# Substitutions in a minibinder against a Streptomyces anti-sigma factor antagonist

The target, an anti-sigma factor antagonist from Streptomyces: MPSARSEAYGNAYAYVVDGFTVIELHGEIDLVTAARAGPLLDAALTCPAPRVIVDLRPTAFFDCSALTLLCRSRRRALENDGRFALVCARPWHLRILRTAGLSTLLHPQATVEAVLGGGLLHPGA

The starting binder: MNPAIAMLLANVLAYSRRPGSGARREALEELWDEAEREYLASGGSEEESQEALEEIFELLERELN

Predicted structure:
Amino acid sequence: MPSARSEAYGNAYAYVVDGFTVIELHGEIDLVTAARAGPLLDAALTCPAPRVIVDLRPTAFFDCSALTLLCRSRRRALENDGRFALVCARPWHLRILRTAGLSTLLHPQATVEAVLGGGLLHPGA
Amino acid sequence: MNPAIAMLLANVLAYSRRPGSGARREALEELWDEAEREYLASGGSEEESQEALEEIFELLERELN
């Protein structure tokens, strides 16, 4: 359990580590629950040079509404001169990302630590 | 491959493993309607997209029967 969790909104939980806001999406993320996570993501993405990690490890299920949310969040972070990373480790979830053609764009990392330790959004193998 | 068709296939795969509920069948039926619209709109010209649509219909038939 993250010891630094500071906010919850619907099924989204946020905490800060090393200047990144980490947003965990819990449970099932469909059209309705993705929309409920929006205000928390909006808060993290509207600051100058936002540094955001979305963590899908606590996610049980997600559909294309979640994928759309991720792509929009990445675009917003980059448009504001920020950084975006995705943590996604379950093989089935990675297959869904690959099938959607989003693996290169979203470049999922196995853990939050891998994102922080690499300093880049695309650490090597 | 057409990005809309890729997203549709990904969505069908996601729902194929959603735990059984009434909402699952409704979602799969909506995905069937979407697949038909994409099939008609695509004209069937791109090979990868056609293969993906065939897989979509096969998966949906299996899940709805």

Nothing here is measured experimentally; all structures and binding effects are computational predictions.

1. The first round makes L9K, N11Q, L13E and R17A in helix 1 of the starting binder, our initial template. L9 touches target T99, N11 hydrogen-bonds to the backbone of target C64, L13 lies against target W92 and T99, and R17 rests on W92. The variant is predicted to bind far less strongly than the template. No reliable bound arrangement emerges. Replacing greasy leucines with charges may spoil the packing, but no single substitution can be blamed.

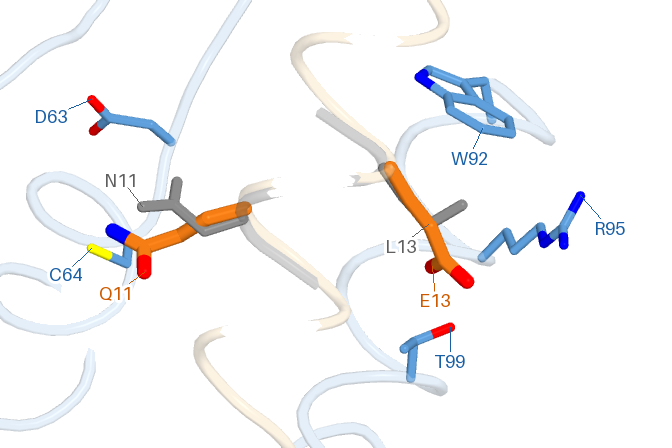
L13E and N11Q on the earlier pose near target D63, C64, W92, R95 and T99, with old side chains gray, new ones orange and target residues blue. Each close-up shows one of several predicted models, with close polar atoms joined by dashes; the text counts only contacts that most of the models share.

2. Next come A6L, M7R, L9F and N11R. Binder A6 touches target A100 and M7 touches target C64 and L67, while L9 and N11 meet target T99 and C64, respectively. With these substitutions, the complex is expected to be far less stable. Again the binder has no dependable placement, possibly because extra bulk and charge crowd a largely nonpolar patch.

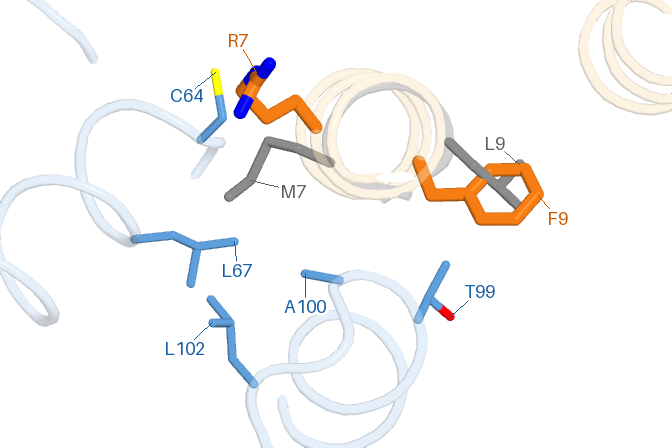
L9F and M7R on the earlier pose, with target C64, L67, T99, A100 and L102.

3. A23R alters a helix 2 residue that has no steady hold on the target. Modeling suggests that the binder loses affinity. The arginine makes no lasting contact either, so contacts do not explain the loss.

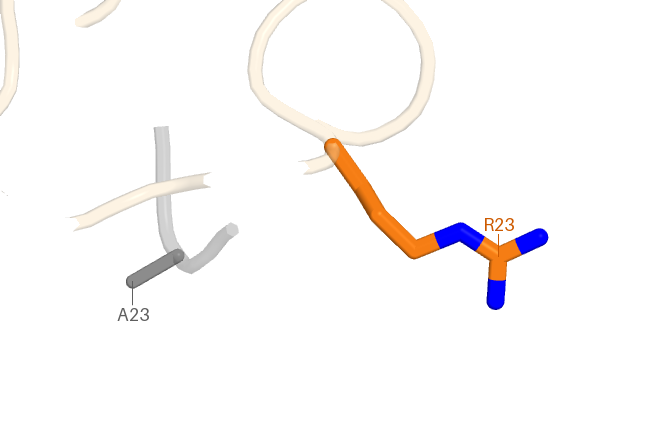
A23R, with the old binder laid onto the new pose and no target residue close enough to draw.

4. A6V changes the alanine against target A100, and E55D shortens a helix 3 residue with no regular target contact. Predicted affinity is far lower than the template's. No trustworthy pose forms. Branched valine may fit poorly where alanine sat, though both new residues also favor helices less than the old ones.

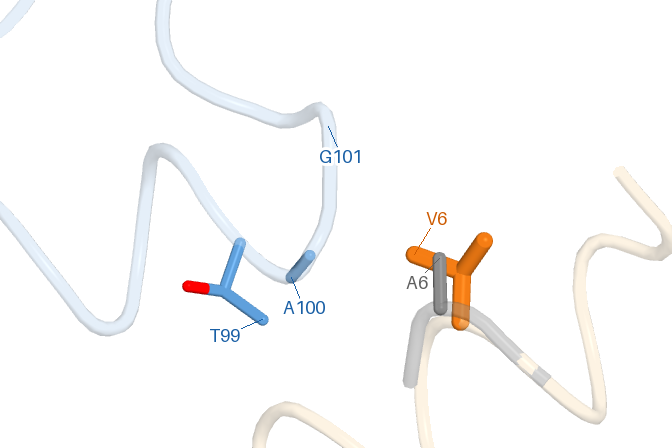
A6V beside target T99, A100 and G101.

5. A23R returns with L40D, both at helix 2 positions that do not engage the target. Think of the pair as a predicted upgrade to binding; it becomes the template. Neither new side chain holds the target, but binder E55 gains a salt bridge to target R95. Since A23R alone scores worse, L40D seems to make the difference, at least alongside R23, perhaps by adjusting how the helices sit.

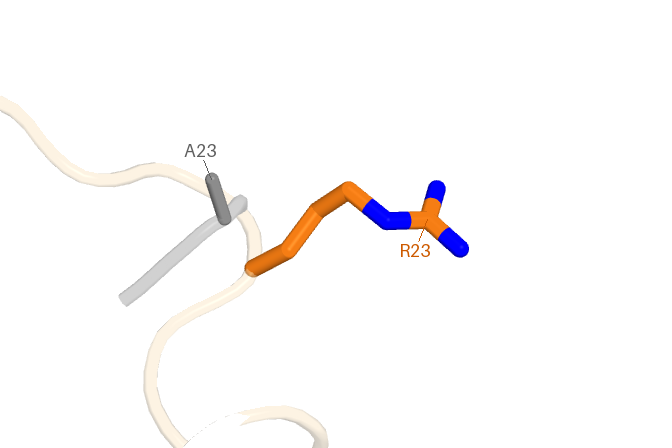
A23R, with the old binder laid onto the new pose and no target residue near enough to show.

6. A6L, on its own, enlarges the side chain facing target A100. My read of the prediction is a probable large loss in affinity. Leucine still touches A100, but the binder shifts and its E55 loses target R95. The likely reason is that there is room here only for a small side chain.

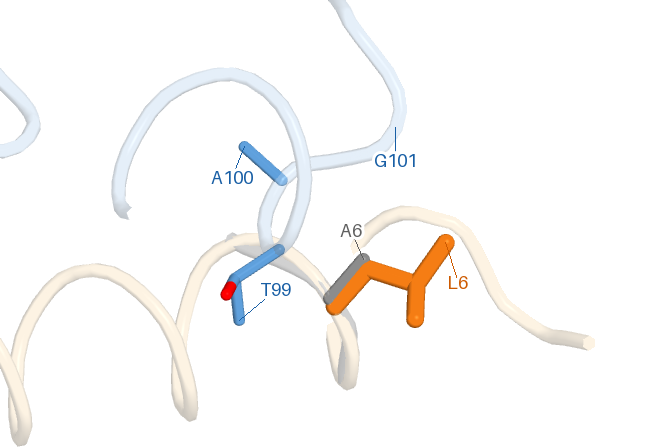
A6L beside target T99, A100 and G101.

7. A6L is now paired with M7I, changing the binder's contacts with target A100 and with C64 and L67. This variant seems, in the model, to bind less strongly than the template. L6 keeps A100, while I7 touches C64 but misses L67. Binder A14 picks up target I96, and the E55 salt bridge disappears. The loss is smaller than with A6L alone, so isoleucine may partly accommodate the bulky leucine.

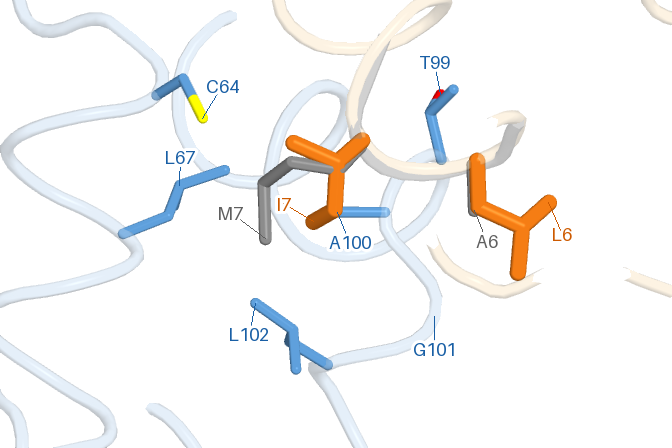
M7I and A6L with target C64, L67, T99, A100, G101 and L102.

8. This round combines G20E and S42G in loops with W32R and E38L in helix 2, none of them in steady contact with the target. With all four, the complex is predicted to be more stable, and this variant becomes the template. The new residues also stay off the target, yet binder M7 gains target A100 and L9 registers against T99 as it did at the start. Helix 1 may be better seated, although the credit cannot be divided.

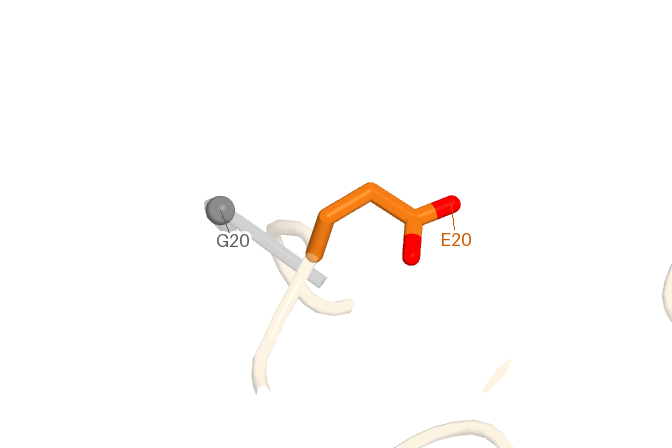
G20E, with no target residue close enough to draw.

9. M7F and Y15V come next. Binder M7 touches target C64, L67 and A100, while Y15 lies against target F61 and D63 and hydrogen-bonds to D63. Modeling suggests a large loss of affinity. F7 keeps C64 and L67 but not A100, and V7's partner substitution, V15, only grazes F61. Valine lacks tyrosine's ring and hydroxyl, a plausible cause, though the rigid phenylalanine may contribute.

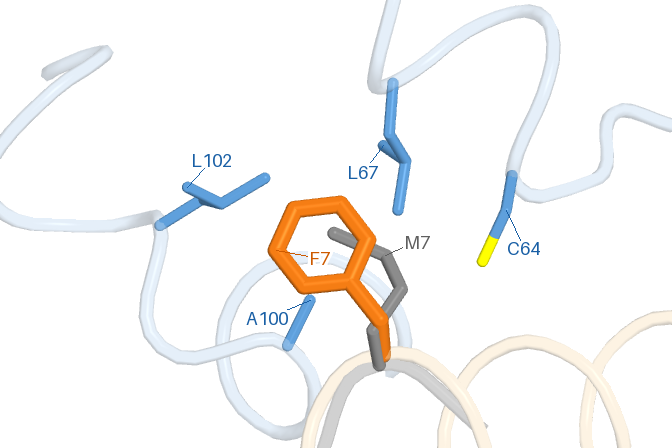
M7F with target C64, L67, A100 and L102.

10. L9S and L13A trim two binder leucines: L9 touches target T99, and L13 currently spans target W92, R95 and T99. Computed affinity is lower than the template's. S9 hardly reaches T99, A13 retains only W92, and binder M7 loses target A100. The shorter side chains probably bury less nonpolar surface.

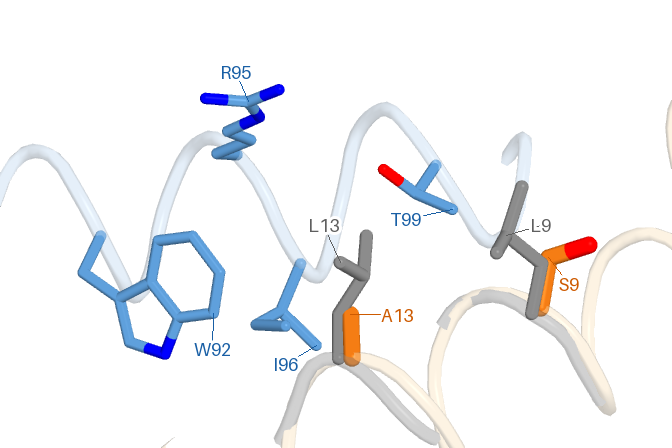
L13A and L9S with target W92, R95, I96 and T99.

11. L53M changes a helix 3 residue with no lasting target contact. Think of it as roughly neutral for predicted binding, so the template stands. Methionine stays off the target too, and presumably fills much the same nonpolar role.

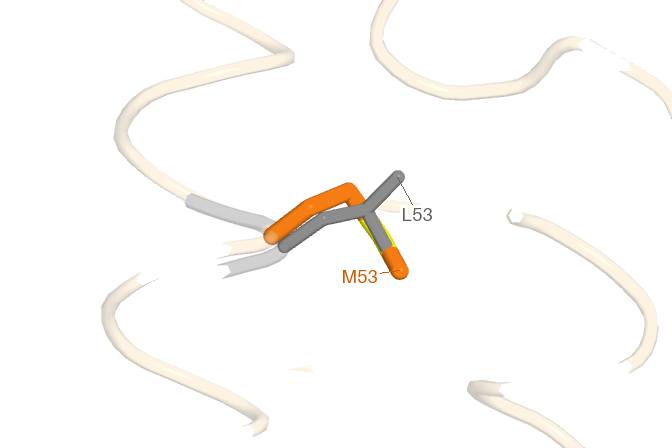
L53M, with no target residue near enough to show.

12. L31M makes the same exchange in helix 2, again at a residue that does not hold the target. My read of the model is a probable gain in affinity, and this becomes the template. M31 makes no steady contact, and binder M7 actually loses target A100. Contacts do not account for the gain; altered packing within the binder is one possibility.

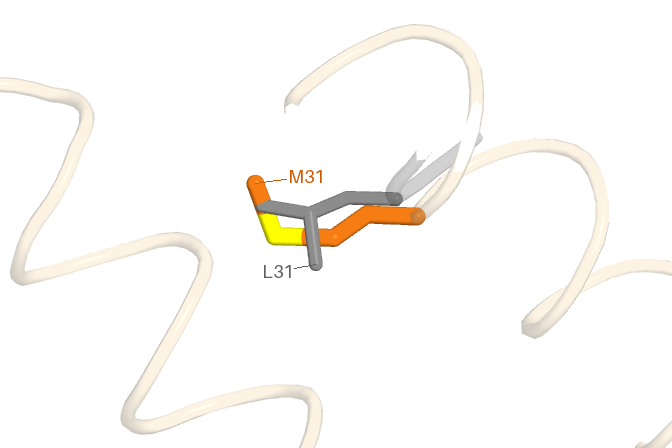
L31M, with no target residue close enough to draw.

13. A10I enlarges a binder alanine that sits against target T99 and A100. The variant appears, by prediction, to bind far less strongly than the template. I10 adds target C64, binder A14 and R18 gain packing on target D63 and E28, respectively, and the L13 backbone hydrogen-bonds to target W92. However, binder A6 loses target A100 and M7 loses L67. Isoleucine probably wedges the start of helix 1 away, so added contacts need not mean a better fit.

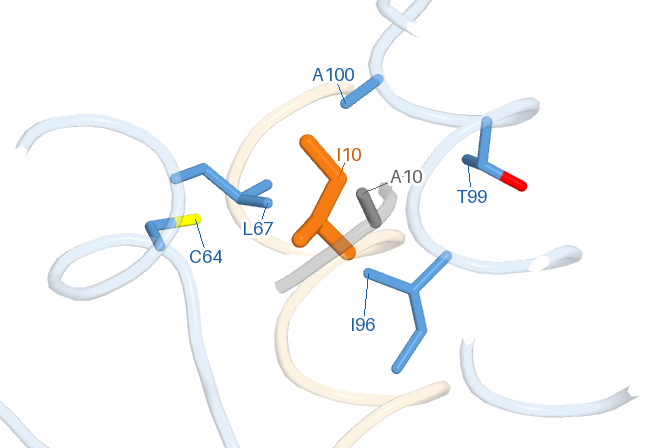
A10I with target C64, L67, I96, T99 and A100.

14. L9K, N11Q and R17A return, now with A35V. The first three positions meet target T99, C64 and W92, respectively, while A35 has no regular partner on the target. The resulting complex is expected to be far less stable. Yet K9 still touches T99, A17 touches W92, and Q11 keeps the C64 backbone hydrogen bond while adding target D63. These contacts do not explain the loss. Round 1 shares those three substitutions, which casts suspicion on the group without singling one out.

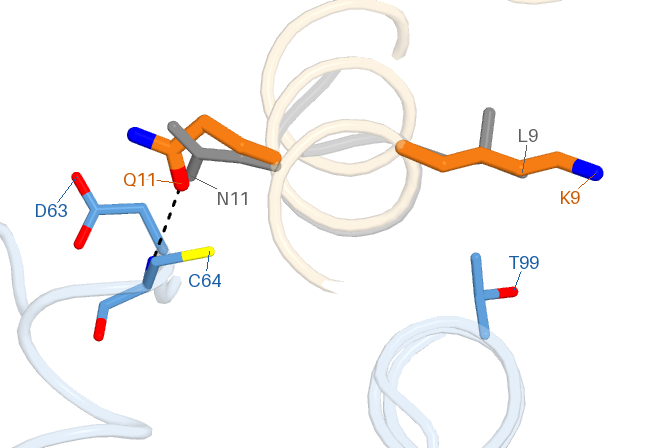
N11Q and L9K with target D63, C64 and T99.

15. Q50E places a charge at a helix 3 position that does not engage the target. Modeling suggests that the binder keeps about the same affinity, and the template is unchanged. The similarly sized glutamate finds no target partner either, which may be why it matters little.

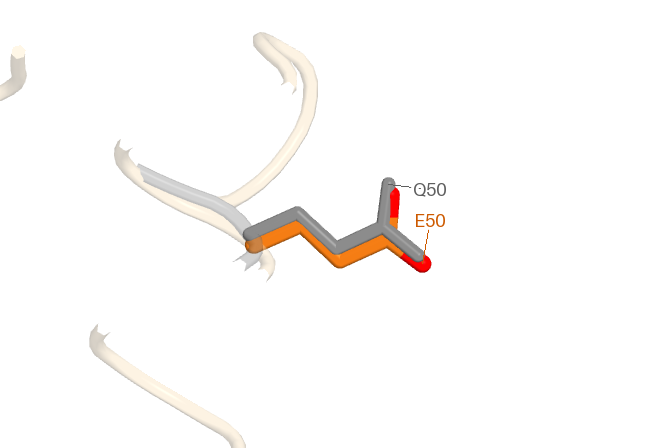
Q50E, with no target residue near enough to show.

16. A10M replaces the alanine against target T99 and A100, and Y15F removes the hydroxyl from the tyrosine that touches target F61 and hydrogen-bonds to D63. Predicted affinity is far lower than the template's. M10 moves to target C64 and L67, and F15 keeps only F61. Binder A6 loses A100, M7 loses L67, and N11 loses its hydrogen bond to C64. Gains do not compensate: binder L13 packs against target R95 and makes a backbone hydrogen bond to W92, and E55 forms a salt bridge with R95. As with A10I, bulk at position 10 probably displaces the helix, though the missing hydroxyl may also matter.

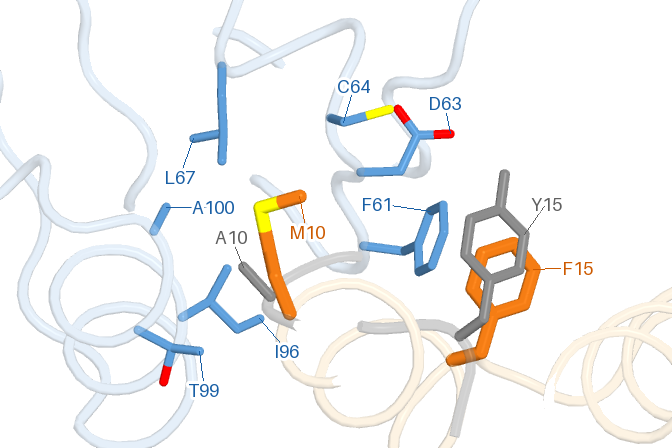
A10M and Y15F with target F61, D63, C64, L67, I96, T99 and A100.

The best design is the template from round 12: MNPAIAMLLANVLAYSRRPESGRRREALEEMRDEAERLYDAGGGSEEESQEALEEIFELLERELN

It carries G20E, A23R, L31M, W32R, E38L, L40D and S42G. Its modeled interface is confident, and it is predicted to bind far better than the start, although none of these substitutions makes steady contact with the target.

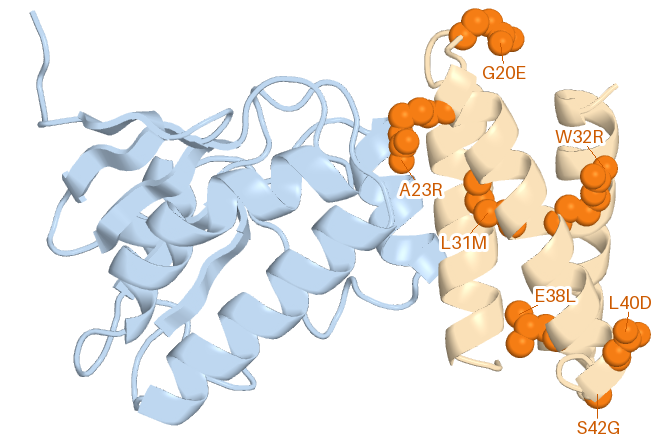
The final complex, with the target pale blue, the binder pale orange and side chains that differ from the start as orange spheres.

The predictions favor keeping the binding face of helix 1 intact. Binder positions 6 and 10 want alanine, small enough to sit close against target A100 and, for position 10, T99. The models also favor long nonpolar side chains nearby: M7 against target C64 and L67, L9 against T99, and L13 against W92 and T99. Binder N11 hydrogen-bonds to the target's C64 backbone, Y15 offers a ring to F61 and a hydroxyl to D63, and R17 rests on W92. Evidence for these longer and polar residues comes only from combined substitutions. Binder R18, never varied, forms salt bridges with target E28 and D30 and touches F61.

The predictions argue against bulk at positions 6 and 10, against shrinking or charging the leucines at 9 and 13, and against giving up the tyrosine at 15. The predicted gains come instead from helix 2 and its flanking loops, probably by supporting the face that already fits.